# Reworking a nanobody against a DUF4183 domain: a worked example

The target is a DUF4183 domain-containing protein from Bacillales, and the binder is a nanobody, a single antibody domain of 115 residues. Both are numbered sequentially along the chain shown.

Target sequence: MVCPDRTPISIRPVVKRYFFQVPEDIHLTGEELVLHPHQFADDTGETAVKFMDFGQEGYFNLYVNGVLQEGKLYQASADALKIAATGQSIIKGTPIILESVGFHVAREK

Starting nanobody sequence: QVQLQESGGGLVQPGGSLRLSCAASGSISGFRALGWYRQPPGKQREWVATITSGGDTYYADSVKGRFAISRDNAKNTVYLQMNDLKPEDTAVYYCNARDGIRQSWGQGTQVTVSS

Modelled complex:
């Protein structure tokens, strides 16, 4: 069966990154760690106001000291990053990077 | 790196007010974010308030309507006006300045809310 003309599409990743350096040793033995966008710099070095949240159309990756974290250890939204307390420690100066990944679908002419 | 020094902490009764000051060793007008954090006894340091270079202010839910962040660029000083203080506001309060990824922190000032 020959289909009618199809408009070509392109799919482009959209990636936003947010960077925070831990100001003191953190021992996550009780309460979760809650970080807000205003604590982070974005890729341009500007202060983040919100984390880009693609909802069901994307996802967040969390890197602690360059190591990708298991998805159930954190939750992120436009207003907060929450890291579960599992008994771990994070050393002063450790970079925390939140990466928001989504996709643009565009129709070509 | 800018040097930051907090002052204005102390002992206050519930319902009282304090104004914290954060003196900077250099110009604060270029920083993309100025903020206040606090560390309650036995807890992690938590965000309280931010004022951006554009003048927008943001607050943690626990302090909205009671605290006001401001700055005076001519005096290179950031303020936190704390009203209707509660025992749970007891903490060491830290000033923060950020330009991109780089941050500067003060040494902290103790606020104790107790009858």
């Amino acid at each position: 069966m020959v289909c009618p003309d199809r408009t070509p599409i392109s799919i482009r990743p959209v990636v936003k990154r947010y960077f925070f350096q831990v100001p003191e040793d953190i021992h996550l033995t009780g309460e979760e760690l809650v970080l807000h966008p205003h604590q982070f710099a974005d890729d341009t070095g500007e202060t983040a106001v919100k984390f880009m949240d693609f909802g069901q159309e994307g996802y967040f990756n969390l890197y602690v000291n360059g190591v990708l974290q298991e998805g159930k250890l954190y939750q992120a939204s436009a207003d907060a990053l929450k890291i579960a307390a599992t008994g771990q420690s994070i050393i002063k100066g450790t970079p925390i990077i939140l990466e928001s990944v989504g996709f643009h679908v565009a129709r070509e002419k | 790196q800018v040097q930051l020094q907090e002052s204005g902490g102390g002992l206050v009764q519930p319902g009282g007010s304090l104004r914290l000051s954060c003196a900077a060793s250099g110009s604060i007008s270029g920083f993309r974010a100025l903020g206040w954090y606090r560390q309650p006894p036995g807890k992690q340091r938590e965000w309280v308030a931010t004022i951006t270079s554009g003048g927008d202010t943001y607050y943690a839910d626990s302090v909205k309507g009671r605290f006001a962040i401001s700055r005076d660029n001519a005096k290179n000083t950031v303020y936190l006006q704390m009203n209707d203080l509660k025992p749970e506001d007891t903490a060491v309060y830290y000033c923060n300045a950020r330009d991109g990824i780089r941050q500067s922190w003060g040494q902290g000032t103790q606020v104790t809310v107790s009858s």

All structures and binding outcomes below are computed estimates; nothing has been measured in the laboratory.

## The site

The starting nanobody sits across a mixed surface of the target: strand residues F19, Q21 and I26, a short helical stretch at H38 and Q39, and a loop containing G45, E46 and V49. Acidic residues E24 and E31 lie towards one side.

All three binder loops take part. In CDR1, R32 hydrogen-bonds to the backbone of G45 and lies against E46. In CDR2, Y58 rests on H38 and V49. In CDR3, R98 hydrogen-bonds to the backbone of H38, I101 covers F19, and Q103 hydrogen-bonds to the backbone of Q21. The framework adds W47 over H36, H38 and Q39, W105 against P23, and salt bridges from R45 to E24 and K43 to E31.

Each design below alters the working design, which is replaced only when a new design is predicted to bind better.

## 1. T50→N + D99→L

The T50→N + D99→L pair was predicted to compromise affinity for the target, and the working design stood. T50, in CDR2, had only grazed H38, and D99, in CDR3, had no steady target contact. The variant could not be placed with confidence, so its contacts cannot explain the loss, nor can it be assigned to either swap.

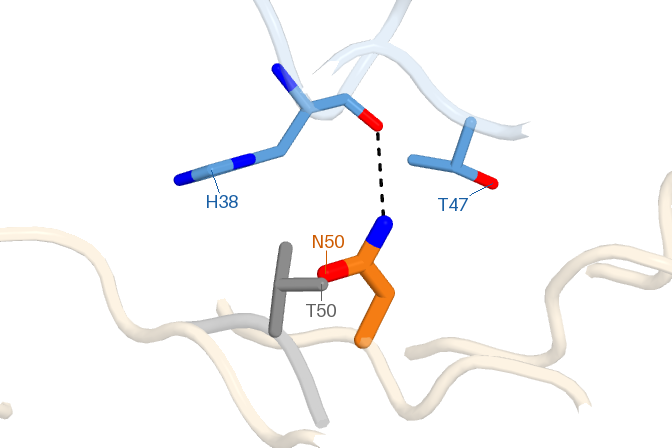
Close-up of T50→N near target residues H38 and T47, with the old side chain in gray, the new one in orange and the target in blue. Here and below, any dashes link polar atoms that lie close in one sampled model; the text counts only contacts that most of the models share.

## 2. R32→K + S53→R + T57→L + D99→E

On this prediction, the four swaps together would make binding no different, so none was kept. K32 gave up arginine's hydrogen bond to the backbone of G45 but formed a salt bridge with E46, and R53 in CDR2 formed another. L57 and E99 had no steady target contact, like the residues they replaced. Perhaps the added charge pairing only made up for what was lost.

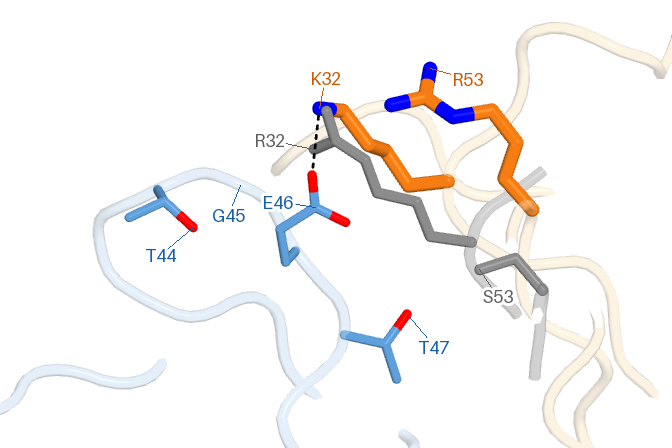
Close-up of R32→K and S53→R near target residues T44, G45, E46 and T47.

## 3. Y58→H + G100→F

Set against the working design, the Y58→H + G100→F variant was predicted to bind far more weakly, and it was dropped. Y58 had rested on H38 and V49, while G100, in CDR3, only brushed A41 and G45. No trustworthy placement emerged. A bulky phenylalanine may crowd a spot where glycine fits closely, but the pair leaves the two effects entangled.

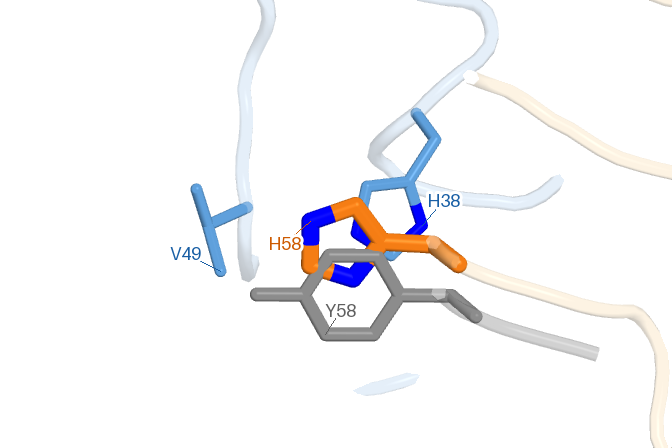
Close-up of Y58→H near target residues H38 and V49.

## 4. R98→N + G100→A

Following R98→N + G100→A, the binder was expected to hold the target much less tightly, and the working design was unchanged. R98 had reached the backbone of H38 with its long, charged side chain. Asparagine is shorter and uncharged, so that link may have been lost, though the model gave no dependable pose to confirm it. Alanine at 100 could also have contributed.

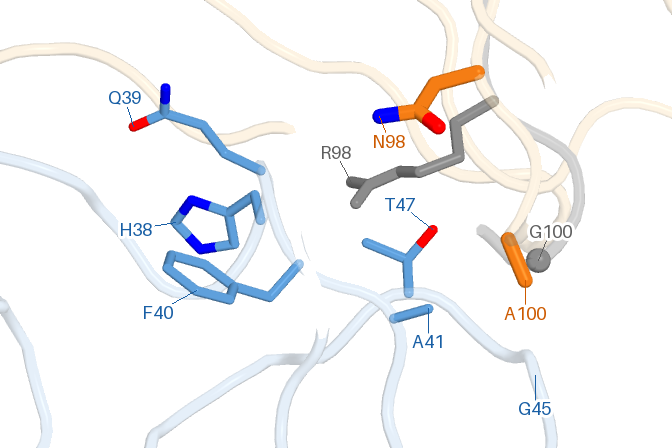
Close-up of R98→N and G100→A near target residues H38, Q39, F40, A41, G45 and T47.

## 5. R32→K + A33→S + R98→N + G100→F

This set of four seemed, by prediction, to hurt binding badly, and none of it was carried forward. It altered two hydrogen-bonding arginines, R32 to G45 and R98 to H38, along with A33, which lightly touched T47, and the tight spot at G100. The new interface was not resolved with any certainty, so the blame cannot be divided.

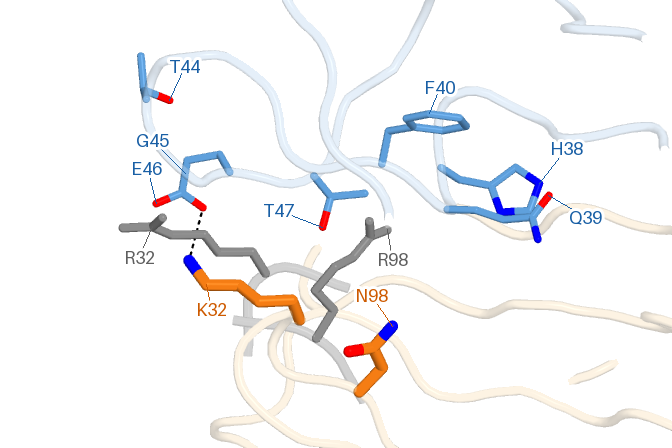
Close-up of R32→K and R98→N near target residues H38, Q39, F40, A41, T44, G45, E46 and T47.

## 6. R32→F + A33→L + G100→V + I101→L

The R32→F + A33→L + G100→V + I101→L combination was predicted to compromise affinity severely, and the working design remained. Phenylalanine cannot supply the positive charge that R32 held beside E46, which may be part of the reason. Valine also added bulk at 100, and I101's cover over F19 passed to leucine. The predicted pose was too uncertain to separate these effects.

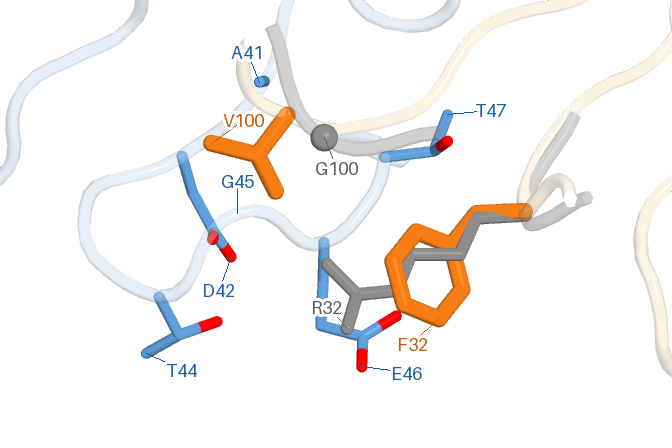
Close-up of R32→F and G100→V, laid onto the earlier design's pose, near target residues A41, D42, T44, G45, E46 and T47.

## 7. G100→S

On this prediction, G100→S would make binding weaker, so glycine stayed. This swap stood alone, so the loss belongs to position 100. Serine is small, yet it still puts a side chain where glycine had none, close to A41 and G45. Crowding is a reasonable inference, although the model was unsure of the variant's pose.

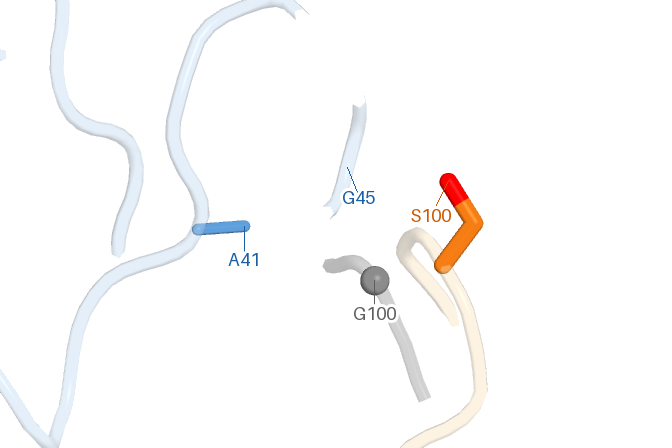
Close-up of G100→S near target residues A41 and G45.

## 8. Y58→G

Set against the working design, the Y58→G variant was predicted to bind more tightly, and it became the new working design. This is surprising at the position itself: tyrosine's contacts with H38 and V49 shrank to a light touch on H38. Elsewhere, the backbone of R32 gained a hydrogen bond to T47, Y37 exchanged packing against Q39 for a hydrogen bond to it, and T52 settled on T47. Removing the large ring may have let its neighbors resettle.

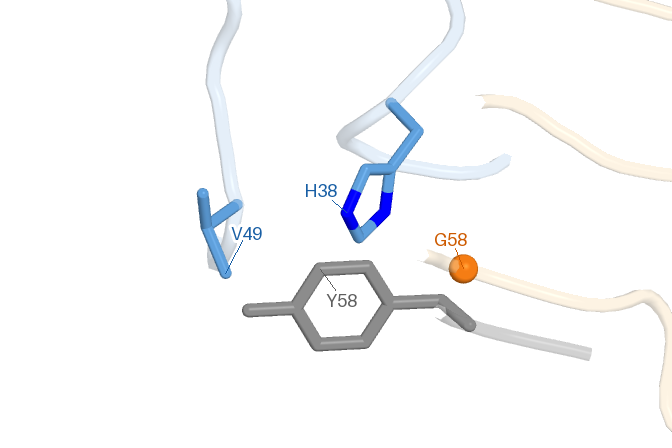
Close-up of Y58→G near target residues H38 and V49.

## 9. R32→K + I101→V

Following R32→K + I101→V, the binder was expected to hold the target more tightly, and both swaps were carried forward. K32 lost arginine's hydrogen bonds to the backbone of T44 and G45, but gained a salt bridge with E46 and kept its own backbone hydrogen bond to T47. V101 still covered F19 and now touched Q21 too. Pairing opposite charges at E46 may have helped, but the swaps were not tested apart.

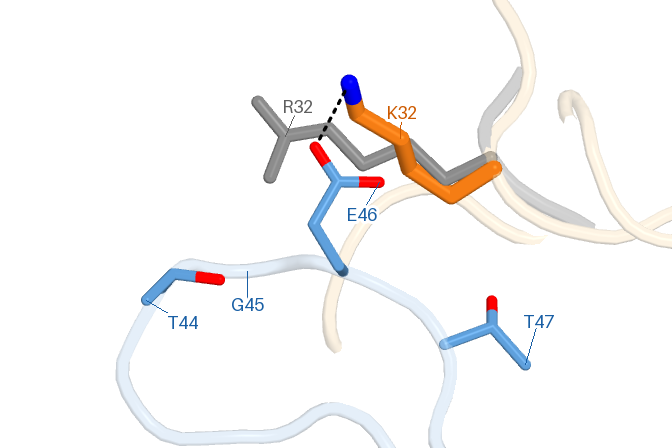
Close-up of R32→K near target residues T44, G45, E46 and T47.

## 10. T52→H + G58→Y + V101→Y + Q103→W

These four swaps seemed, by prediction, to help binding, and all entered the working design, returning tyrosine to position 58. H52 hydrogen-bonded to H38 and kept T52's contact with T47. Y58 again rested on H38 and V49. Y101 covered F19, A41 and G45 and hydrogen-bonded to the backbone of D42, D43 and G45. W103 gave up glutamine's hydrogen bond to the backbone of Q21 but spread over F19, F20 and Q21. R98 moved from the backbone of H38 to pack against A41. The larger aromatic surface is a likely contributor, though no single swap can claim the gain.

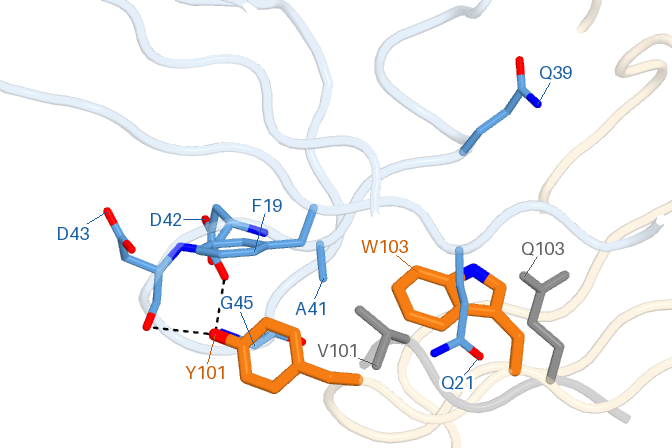
Close-up of V101→Y and Q103→W near target residues F19, Q21, Q39, A41, D42, D43 and G45.

## 11. R102→T

The R102→T mutation was predicted to spare affinity for the target, and R102 was retained. Neither the arginine nor the threonine, in CDR3, had a steady target contact. Losing a charge that meets nothing on the target would be expected to matter little.

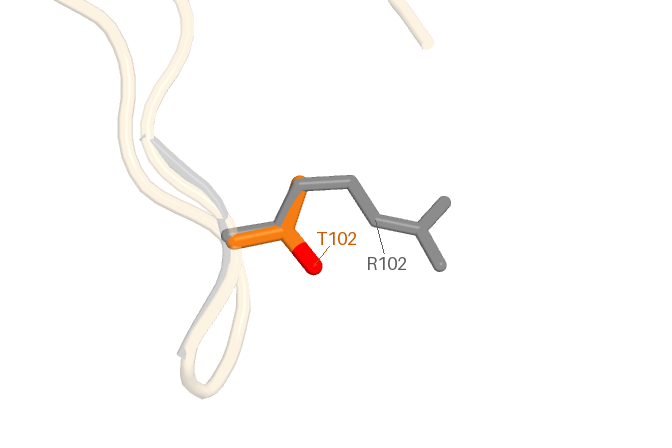
Close-up of R102→T, where no target residue is close enough to be drawn.

## 12. T57→I

On this prediction, T57→I would make binding stronger, and isoleucine joined the working design. Position 57, in CDR2, touched the target neither before nor after. Nearby, H52 gained packing on V49 and S53 a hydrogen bond to E46, while A33 lost most of its contact with T47. Any benefit is therefore probably indirect, and the contacts do not show how it arises.

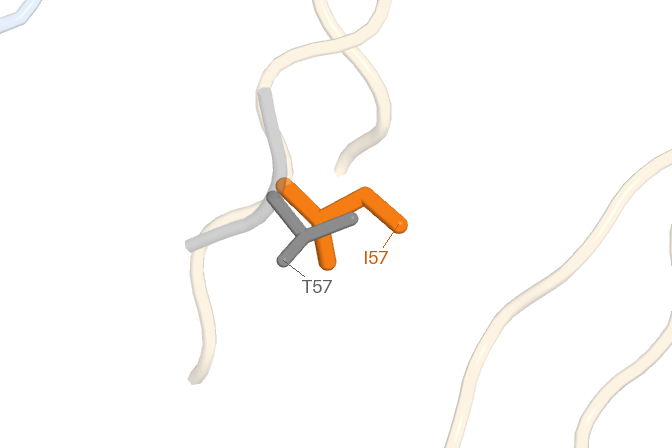
Close-up of T57→I, where no target residue is close enough to be drawn.

## 13. A33→S + H52→T + R98→M + W103→Q

Set against the working design, this four-swap variant was predicted to bind far more weakly, and it was set aside. S33 gained a hydrogen bond to T47. Against that, T52 lost all steady contact, where H52 had met H38, T47 and V49. M98 kept A41 but lost arginine's hydrogen bonds to T47 and the backbone of G45. Q103 regained its hydrogen bond to the backbone of Q21 but gave up tryptophan's broad packing. The combined losses plausibly outweighed the gains.

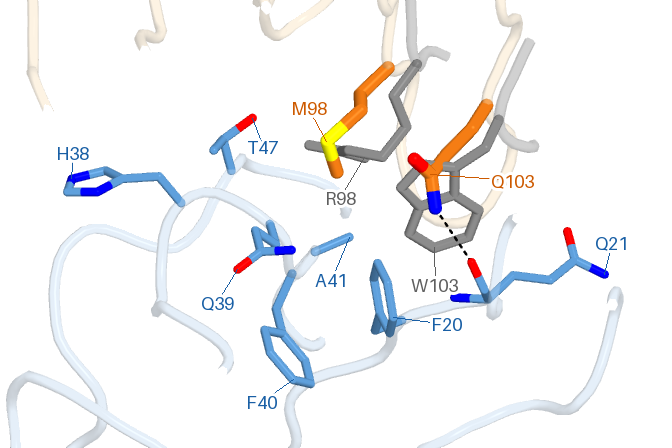
Close-up of R98→M and W103→Q near target residues F20, Q21, H38, Q39, F40, A41 and T47.

## 14. Y101→I

Following Y101→I, the binder was expected to hold the target much less tightly, so tyrosine stayed. I101 only grazed Q21, losing the packing on F19, A41 and G45 and every hydrogen bond to the backbone of D42, D43 and G45. H52 also lost its hydrogen bond to H38 and its packing on V49. Isoleucine has no polar group to replace tyrosine's hydroxyl, which probably accounts for part of the loss.

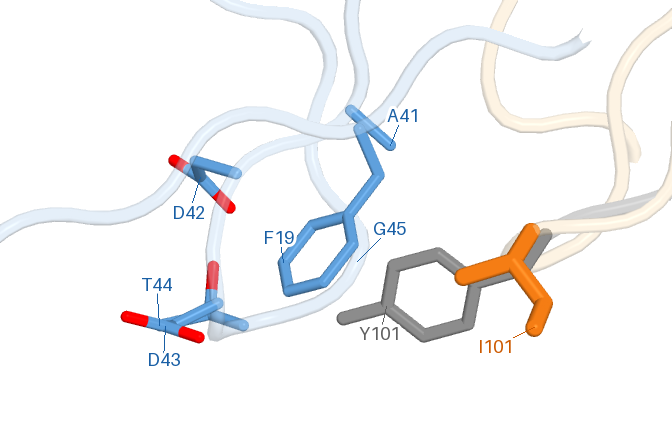
Close-up of Y101→I near target residues F19, A41, D42, D43, T44 and G45.

## 15. A33→S + Y101→Q

The A33→S + Y101→Q pair seemed, by prediction, to hurt binding, and neither swap was kept. S33 touched T47 as lightly as alanine had. Q101 still packed on F19 but lost A41, G45 and the backbone hydrogen bonds. Glutamine is polar but lacks an aromatic ring, so polarity alone may not suffice here, although the swaps were not separated.

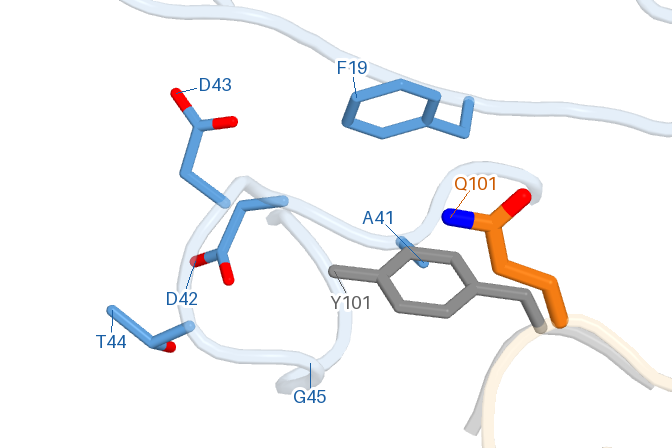
Close-up of Y101→Q near target residues F19, A41, D42, D43, T44 and G45.

## 16. Y58→L

The Y58→L mutation was predicted to compromise affinity severely, and tyrosine was retained. L58 still packed on H38 but no longer reached V49. Nearby, H52 lost its hydrogen bond to H38 and its packing on V49, and S53 lost its hydrogen bond to E46. Leucine's smaller, non-aromatic side chain may support this arrangement of CDR2 less well.

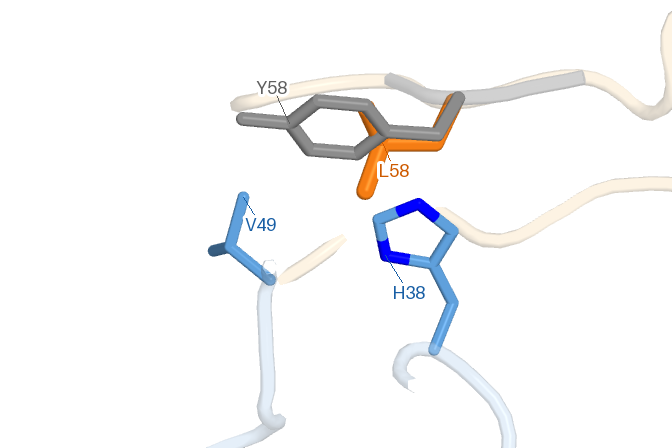
Close-up of Y58→L near target residues H38 and V49.

## 17. H52→Y

On this prediction, H52→Y would make binding much weaker, so histidine stayed. H52 had hydrogen-bonded to H38 and packed on H38, T47 and V49. Tyrosine is also aromatic but larger, and may not fit the same space. With no reliable pose for the variant, that remains a guess.

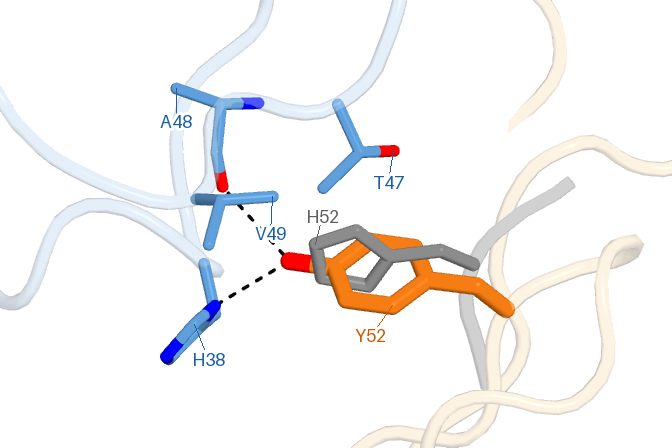
Close-up of H52→Y near target residues H38, T47, A48 and V49.

## 18. R98→G

Set against the working design, the R98→G variant was predicted to bind far more weakly, and arginine was kept. R98 had packed on A41 and hydrogen-bonded to T47 and to the backbone of G45. Glycine has no side chain with which to make any of these contacts, a likely reason for the loss, even though the variant's own pose was unclear.

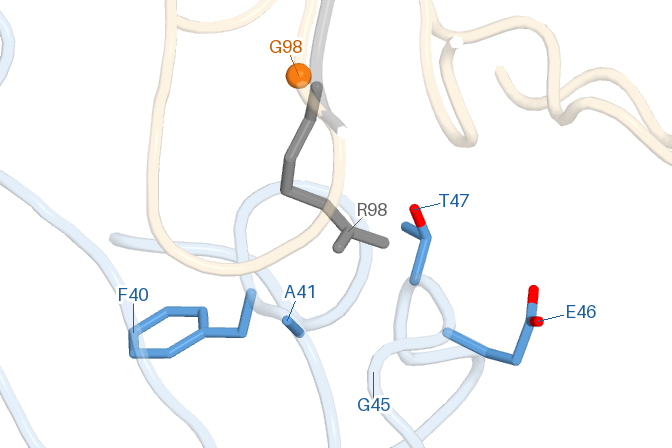
Close-up of R98→G near target residues F40, A41, G45, E46 and T47.

## The resulting design

The best design overall is the one reached with T57→I. It differs from the start by R32→K, T52→H, T57→I, I101→Y and Q103→W, and is predicted to bind far better than the starting nanobody.

Final nanobody sequence: QVQLQESGGGLVQPGGSLRLSCAASGSISGFKALGWYRQPPGKQREWVATIHSGGDIYYADSVKGRFAISRDNAKNTVYLQMNDLKPEDTAVYYCNARDGYRWSWGQGTQVTVSS

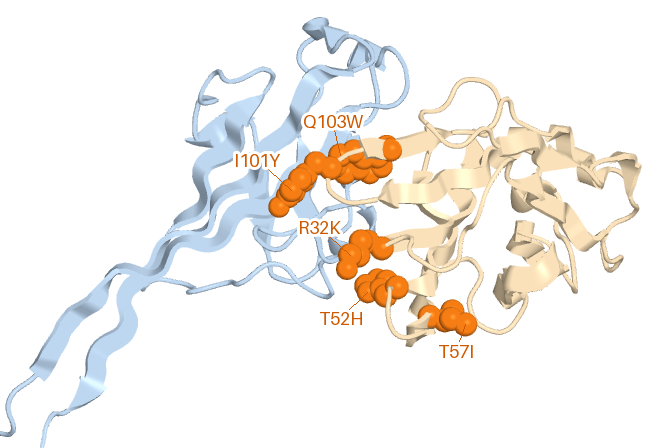
The whole final complex, with the target in pale blue, the binder in pale orange and the side chains that differ from the start shown as orange spheres.

## What this target wants from a binder

The predictions favor a CDR3 that combines aromatic surface with hydrogen bonding. Position 101 carries much of the interface: tyrosine covers F19, A41 and G45 while bonding to the loop backbone at D42, D43 and G45. Isoleucine did far worse there, and glutamine, tested alongside A33→S, also did worse. Tryptophan at 103 suits the F19–Q21 strand, though it was never tested alone.

Position 98 favors arginine, long and charged. Glycine alone was costly, and asparagine and methionine appeared only in losing combinations. Position 100 favors glycine: serine alone weakened predicted binding, and every larger residue tried there came in a losing set.

In CDR2, histidine at 52 suits the patch formed by H38, T47 and V49, and tyrosine is best avoided. Position 58 depends on its surroundings: glycine helped the early design, but tyrosine returned in a successful set, and leucine later proved costly. Isoleucine at 57 helps without touching the target.

In CDR1, a positive charge at 32 suits E46. Lysine appeared in both neutral and improved sets, so its own share is uncertain. Beneath the loops, the unchanged framework contributes R45 to E24, W47 over H36, H38 and Q39, and W105 against P23, contacts worth preserving.